User: What chemical problem does a binder face on the cobalamin synthesis protein cobW-like protein from Paraburkholderia silvatlantica? The design is an 88-residue minibinder.

Target: MTHTHDDDVMSFVYRNTTPLDQEKLDAFFGTIVSIYGASMLRYKGVLNIAGLDRRLVFHGVHMIFGADFGKAWSPNDIRETRIVFIGKQLPADIIKAGLDGCA

Starting binder: DGKLYEVLAVARYNEKKNKVIIEFAIFDEDFNLIAAGKVVIDLDTGDVEITTIDEDEELVQKVGKVVAEKMKKADDYNIPFSFYVIVQ

Computed backbone of the complex, before any changes:
Amino acid sequence: MTHTHDDDVMSFVYRNTTPLDQEKLDAFFGTIVSIYGASMLRYKGVLNIAGLDRRLVFHGVHMIFGADFGKAWSPNDIRETRIVFIGKQLPADIIKAGLDGCA
Amino acid sequence: DGKLYEVLAVARYNEKKNKVIIEFAIFDEDFNLIAAGKVVIDLDTGDVEITTIDEDEELVQKVGKVVAEKMKKADDYNIPFSFYVIVQ
């Protein structure tokens, strides 16, 4: 493989059409920010939350993150959680598996 | 007219290879993540490589060129940045 892949910055996108449980998600994000927050340079996206007819807009920088209600899901929308994570040597498989566990 | 997008980018300078690597993501006006990509700028040659991380390759290519132009004019390569862009 090449030397061009360094360990400074990487990104990945999480996608899931299964609604996520808000309580599990709050707990999981608290955990990953506690462990990986210094390495999570930017993360942002939309969450499909079980029982919520609106997008939950999620965003963060390092240890600081927030969520706001976004636009309501329209009948024609495919409700999908879609979040980008940008950071240093992020454990993509661990983060994706933890988010899947919130479904 | 074109569509308005928000671009979120994080850049890093690789001293060993004299390259700037930029990871970026593209959001629509409703904050949906539409696409994600990567730009590599070789500072020795000026060559720019744009690759798709997450779908909408055409949009990634168009936006990636704007990202590359902004980074070539930047004074600091090791910062996160964001901007709005209109794409036809």
């Amino acid at each position: 493989m090449t030397h061009t892949h360094d360990d400074d910055v990487m990104s990945f996108v999480y996608r899931n059409t299964t609604p996520l449980d808000q309580e599990k998600l709050d707990a999981f994000f608290g955990t990953i920010v506690s462990i990986y927050g210094a390495s999570m340079l930017r993360y942002k996206g939309v969450l499909n939350i079980a029982g919520l007819d609106r997008r939950l807009v999620f965003h963060g920088v390092h240890m600081i993150f927030g969520a706001d209600f976004g636009k309501a899901w329209s009948p024609n929308d495919i409700r999908e959680t879609r979040i980008v994570f940008i950071g240093k040597q992020l454990p993509a498989d661990i983060i994706k598996a933890g988010l899947d566990g919130c479904a | 007219d074109g569509k308005l997008y928000e671009v979120l980018a994080v850049a890093r300078y690789n001293e060993k290879k004299n390259k700037v690597i930029i990871e970026f993501a593209i959001f629509d006006e409703d904050f949906n993540l539409i696409a994600a990509g990567k730009v590599v700028i070789d500072l020795d040659t000026g060559d720019v490589e744009i690759t798709t991380i997450d779908e909408d390759e055409e949009l990634v290519q168009k936006v990636g060129k704007v990202v590359a132009e902004k980074m070539k004019k930047a004074d600091d390569y090791n910062i996160p940045f964001s901007f709005y862009v209109i794409v036809q």

Reply: It must cover a mixed surface, mostly strands, where hydrophobic side chains lie close to charged ones. The target's V13, V84 and I86 offer nonpolar contact, but burying nearby R42, K44 or R82 without a polar partner costs hydration. Every structure and outcome here is a computed view of that interface, with nothing measured in a lab.

User: With the starting binder as the baseline, what are its substitutions F31D and I34Q likely to do to binding?

Reply: They are predicted to enhance it greatly. In a binder loop, F31 rests against the target's V57; D31 keeps that contact and adds a salt bridge to K44. On strand 3, I34 only grazes the target's R82, whereas Q34 makes a backbone hydrogen bond with it. Binder N14 also engages target D8, though binder E55 loses its salt bridge to R82. Polar partners plausibly suit this basic surface, but the credit can't be divided. Both substitutions enter the baseline.

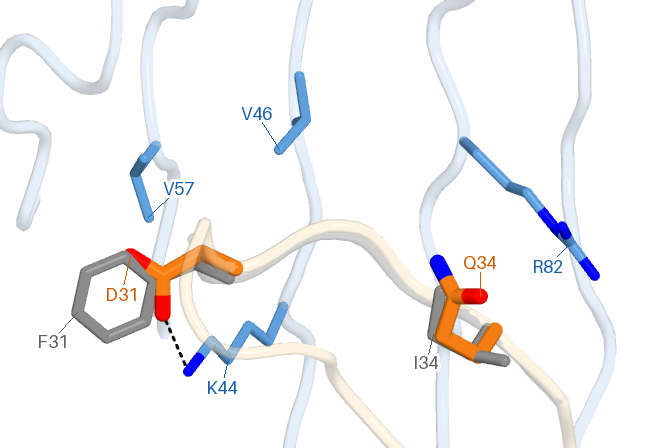
F31D and I34Q beside target K44, V46, V57 and R82, with old side chains gray, new ones orange and target residues blue. In every panel, a dashed line is a polar contact in that particular model; a bond that most other predictions lack is treated as absent in the text.

User: Could E23I with E55G boost predicted affinity?

Reply: No, the pair is expected to reduce it. On strand 2, E23 lies against the target's V9, M10, S11 and I86 and hydrogen-bonds to S11. Isoleucine has no polar tip and keeps only V9 and I86. On strand 4, G55 loses E55's backbone hydrogen bond to target R82. Either loss could matter, and the baseline stays.

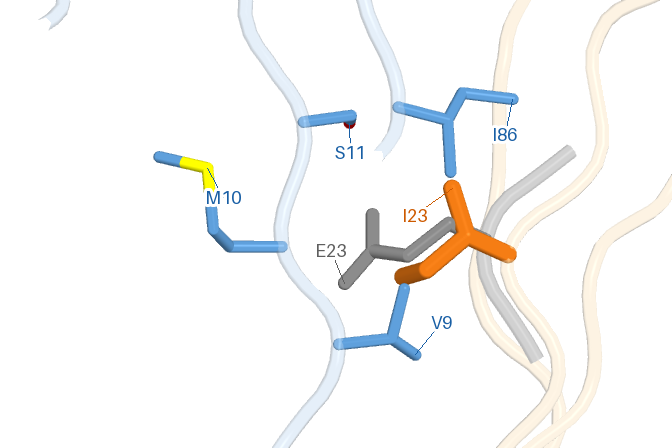
E23I with target V9, M10, S11 and I86.

User: Are Q34E and D54E favourable together?

Reply: No, they are predicted to be unfavourable. E34 loses the backbone hydrogen bond to target R82. On strand 4, D54 forms salt bridges with both R15 and R82 of the target, while the longer E54 keeps only R15. Placement seems to count for more than added negative charge.

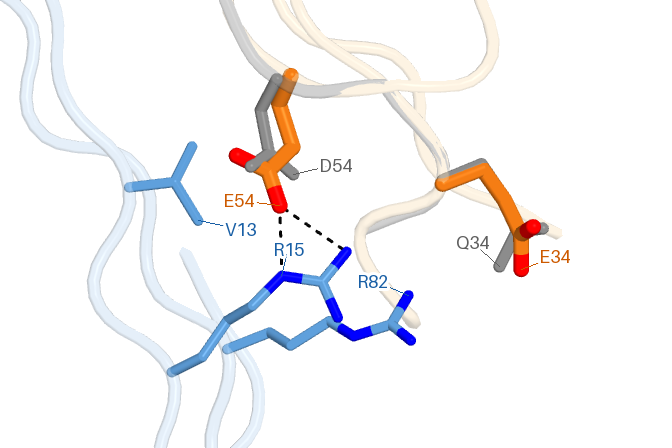
D54E and Q34E with target V13, R15 and R82.

User: Is this binder improved by N14K?

Reply: It appears not; predicted binding worsens. On strand 1, N14 hydrogen-bonds to D8 in an acidic target loop. Lysine pairs with neighbouring D7 instead, while binder K17 loses its salt bridge to D8 and binder I21 loses contact with D8 and V9. The short amide may hold this arrangement together better.

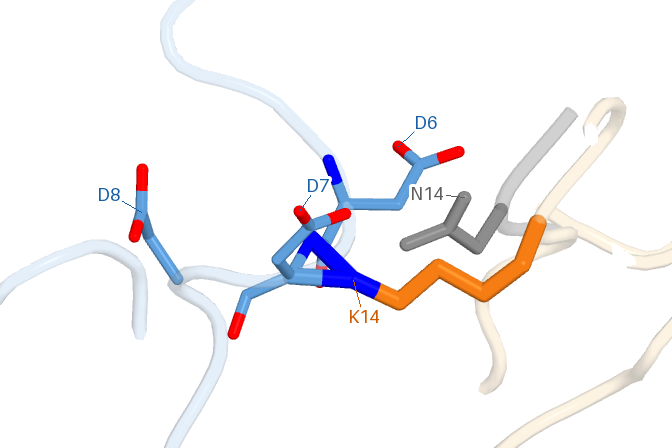
N14K with target D6, D7 and D8.

User: Does A25G weaken or strengthen predicted binding?

Reply: It strengthens predicted binding. The methyl of A25, on strand 2, touches target V84, and glycine has no lasting contact. Elsewhere, binder R12 gains contact with target K88, and binder L33 with I83. Removing the methyl may let the surfaces settle together, though that is an inference. A25G joins the baseline.

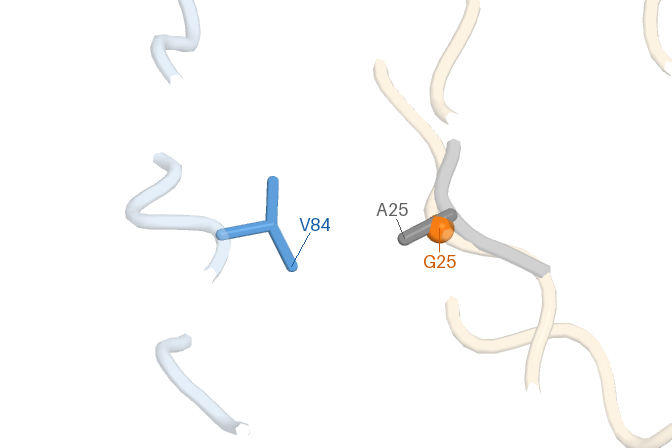
A25G with target V84.

User: What is N14K with I53V likely to do?

Reply: It is expected to diminish binding. K14 now forms a salt bridge with target D8 in place of asparagine's hydrogen bond and close fit, and binder I21 again loses D8. Position 53, on strand 4, only skims target S11 and F12 with either side chain. The result matches N14K alone, so the baseline keeps its asparagine.

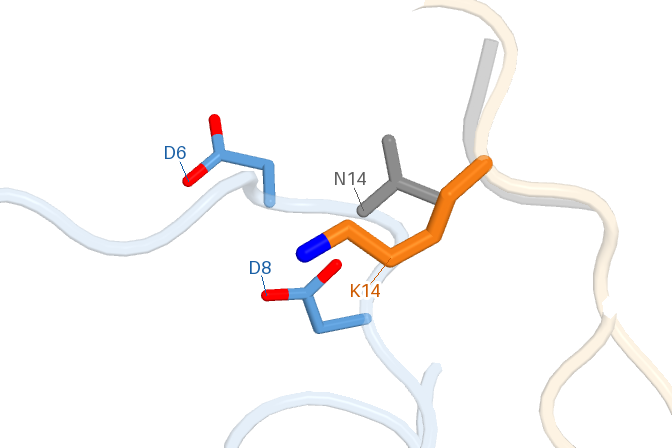
N14K with target D6 and D8.

User: Could I21G with I53H boost predicted affinity?

Reply: No, predicted affinity falls sharply. On strand 2, I21 lies against target D8 and V9, and glycine leaves almost nothing to touch them. H53 gains a hydrogen bond to target S11, but binder Q34 and D54 lose their bonds to R82. Lost nonpolar cover is a plausible cause, although histidine may contribute.

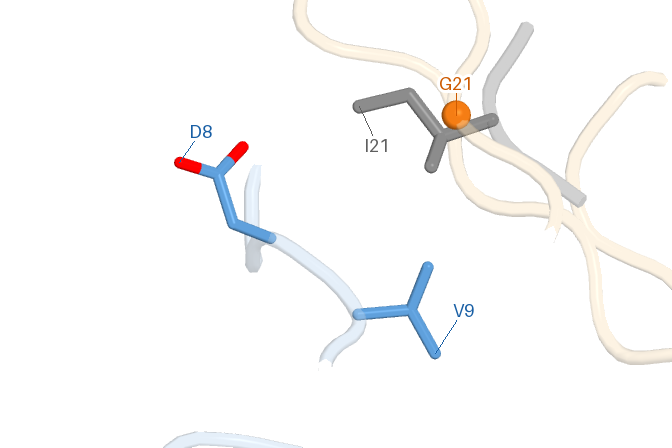
I21G with target D8 and V9.

User: Is L8V with I53V a favourable change?

Reply: Yes, favourable in the prediction. On strand 1, L8 touches target R42 and K44, whereas V8 touches only R42. V53 remains marginal to the interface. The contacts don't explain the gain, though valine generally suits strands. Neither substitution is isolated, and both enter the baseline.

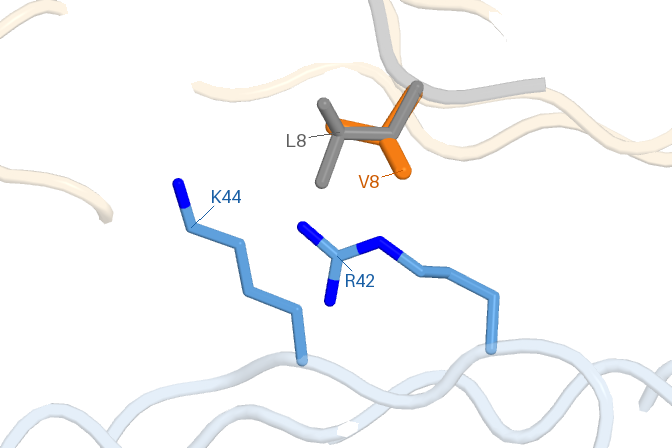
L8V with target R42 and K44.

User: Is the binder improved by V8F and E23S?

Reply: It appears not; predicted binding is much worse. F8 spreads across target R42, Y43 and K44, but the short S23 loses M10 and S11, including the hydrogen bond. Binder Q34, D54 and E55 also lose their bonds to target R82. Extra aromatic contact apparently fails to make up for these losses.

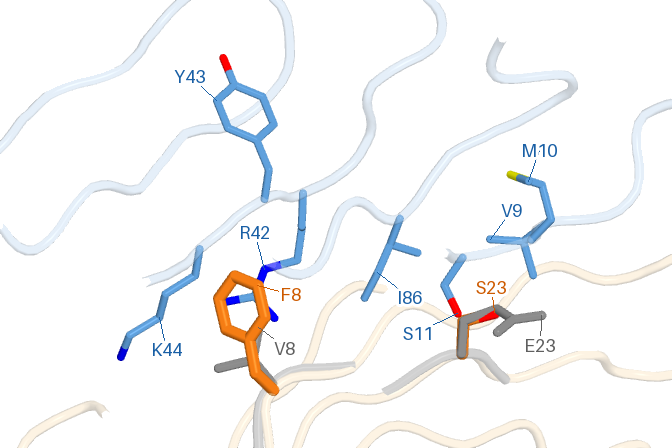
E23S and V8F with target V9, M10, S11, R42, Y43, K44 and I86.

User: Do E6R and K17Y weaken or strengthen modelled binding?

Reply: They are predicted to weaken it greatly. On strand 1, E6 forms a salt bridge with target K44; arginine instead puts positive charge near R42 and K44. In a loop, Y17 touches target H5 but gives up lysine's salt bridge to D8. Two charge pairs disappear and a likely repulsion arrives.

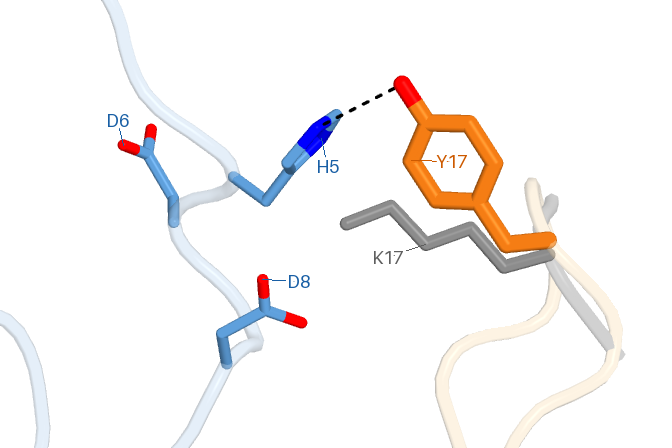
K17Y with target H5, D6 and D8.

User: What are V10D and A36L likely to do?

Reply: They are expected to diminish binding substantially. On strand 1, V10 nestles against target L41 and I86, hydrophobic neighbours poorly suited to aspartate, which only brushes I86. On strand 3, L36 reaches target S11, F12, V13 and V84, which alanine hardly approaches. The binder shifts and loses bonds to target D8, so misplaced charge, added bulk or both may be responsible.

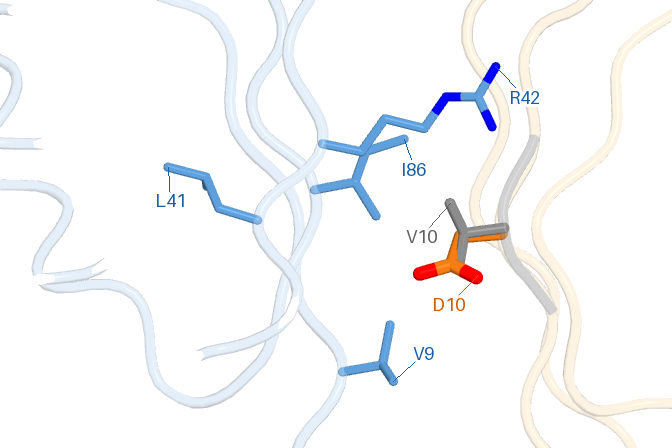
V10D with target V9, L41, R42 and I86.

User: Could E23R with F27T boost predicted affinity?

Reply: No, the pair is expected to lower it considerably. R23 keeps glutamate's contacts and adds a hydrogen bond to the backbone of target V9. On strand 2, T27 still touches target K44, as phenylalanine does. Binder N14 and K17 lose their bonds to target D8, however. Charge reversal or loss of the ring could matter; the local contacts don't settle it.

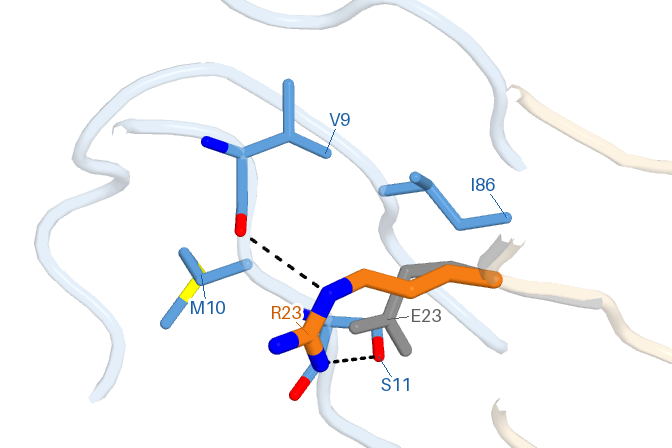
E23R with target V9, M10, S11 and I86.

User: Is E23L favourable on its own?

Reply: No, it is expected to be unfavourable. Leucine touches the same four target residues but cannot hydrogen-bond to S11, and binder N14, K17 and I21 lose interactions with target D8. Since the arginine mutant keeps the S11 bond and also fares poorly, glutamate may matter for its combination of reach, charge and hydrogen bonding.

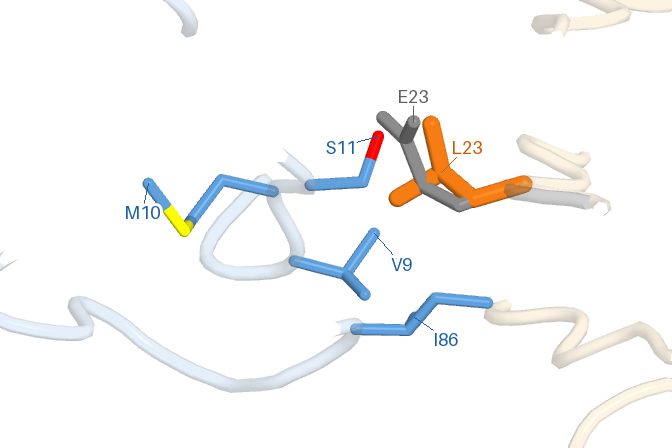
E23L with target V9, M10, S11 and I86.

User: Is the binder improved by V8Y and N14H?

Reply: It appears not; modelled binding worsens markedly. Y8 keeps target R42 and adds a hydrogen bond to K44. H14 still hydrogen-bonds to target D8 but fits against it less closely, and binder K17 loses its salt bridge there. Either larger side chain might disturb the fit.

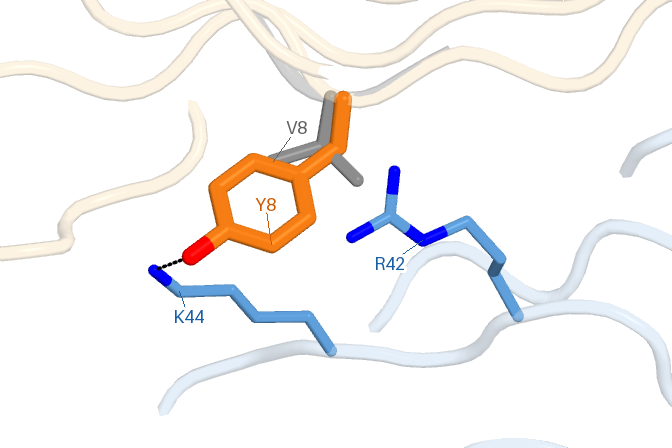
V8Y with target R42 and K44.

User: Do K17R and L33W weaken or strengthen computed binding?

Reply: They weaken predicted binding greatly, leaving no reliable placement for the binder and so no new contacts to interpret. In the baseline, K17 pairs with target D8, while loop residue L33 fits among target V13, R82, I83 and V84. Arginine preserves the charge, so tryptophan's bulk is the likelier suspect, though it isn't isolated.

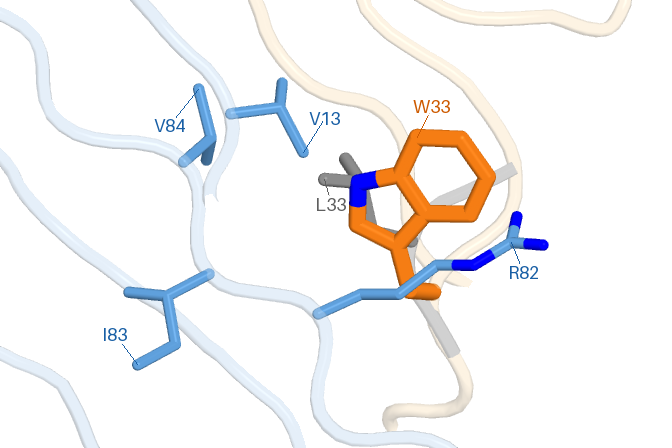
L33W with target V13, R82, I83 and V84.

User: What is F27Y likely to do?

Reply: It is predicted to diminish binding greatly. F27 lies against target K44, and with tyrosine the complex can't be modelled with confidence. Only a hydroxyl is added, which suggests little tolerance for extra length or polarity here.

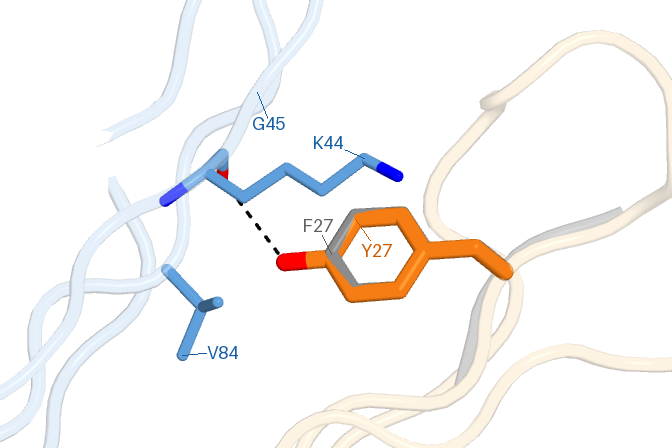
F27Y with target K44, G45 and V84.

User: Could V8Q with A35N boost predicted affinity?

Reply: No, computed affinity drops steeply. Q8 still touches target R42. On strand 3, A35 grazes target R82 and asparagine makes no steady contact. Binder Q34, D54 and E55 all lose their bonds to R82, suggesting a disturbed fit there, though either substitution could cause it.

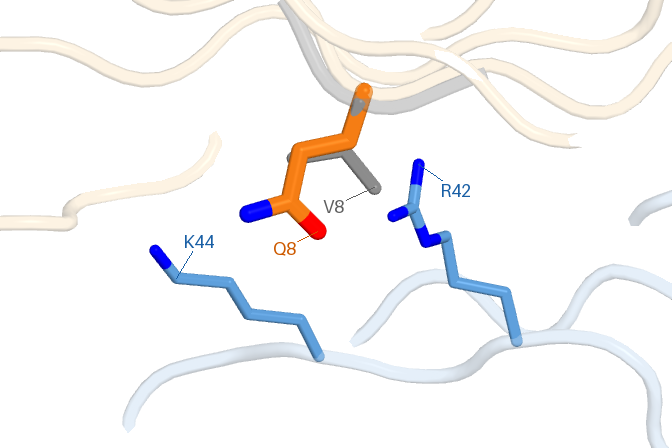
V8Q with target R42 and K44.

User: Is F27E a favourable change?

Reply: No, it is predicted to be strongly unfavourable. E27 gains a salt bridge to target K44, but binder E6 loses its own, and V8 loses target R42. The acid seems merely to replace an existing partner while sacrificing the ring. Together with the tyrosine and threonine mutants, this points to a preference for nonpolar phenylalanine.

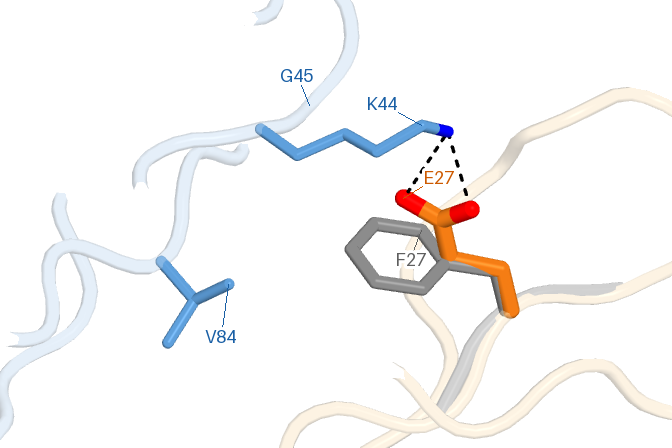
F27E with target K44, G45 and V84.

User: Is the binder improved by A35E?

Reply: It appears not; predicted binding worsens. Although alanine sits near target R82, glutamate forms no lasting contact with it, and binder E55 loses its backbone hydrogen bond there. As with asparagine, a larger polar side chain may unsettle its neighbours.

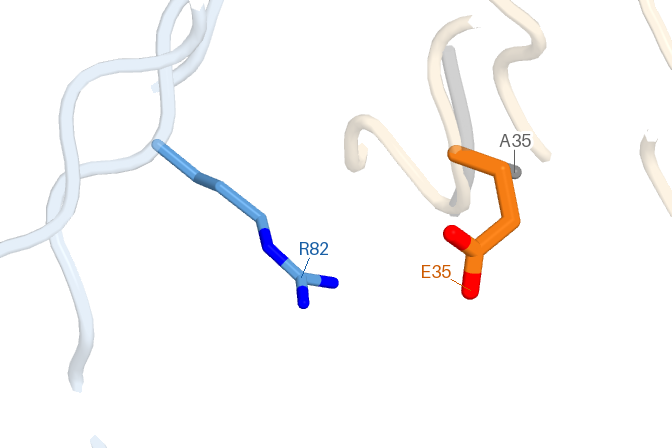
A35E with target R82.

User: Which design is best overall, and what does this target want?

Reply: The baseline carrying L8V, A25G, F31D, I34Q and I53V, which is predicted to bind far better than the starting binder and has a confidently modelled interface.

Its sequence: DGKLYEVVAVARYNEKKNKVIIEFGIFDEDDNLQAAGKVVIDLDTGDVEITTVDEDEELVQKVGKVVAEKMKKADDYNIPFSFYVIVQ

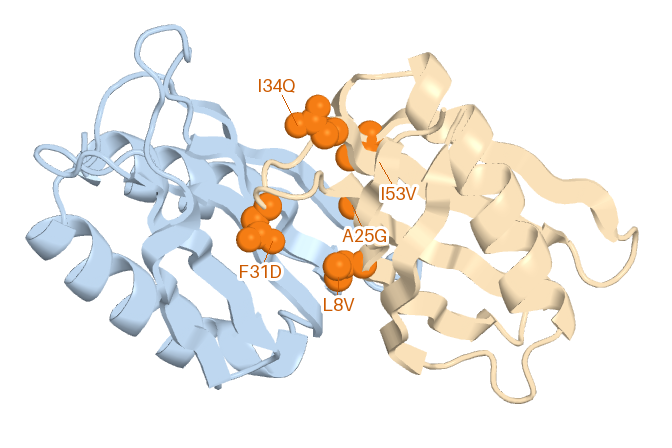
The whole final complex, with the target pale blue, the binder pale orange and side chains that differ from the start as orange spheres.

The predictions favor well-placed polar partners around modest hydrophobic contacts. On the binder, that means acids at 6 and 31 for target K44, aspartate at 54 for R15 and R82, and Q34 and E55 making backbone hydrogen bonds with R82. Binder N14 and K17 hold target D8, and E23 reaches S11. Nonpolar contact comes from binder V10 against L41 and I86, I21 against V9, F27 against K44, and L33 against V13 and V84. Small residues are favored at binder positions 8, 25 and 35.

The predictions discourage polar replacements for F27, lysine at 14, leucine at 23 and glutamate at 35, each seen alone. Paired substitutions argue less directly against bulk at 8 and 33, positive charge at 6 and an acid at 10. Above all, they warn against adding a contact at the expense of existing bonds to the target's D8, K44 and R82.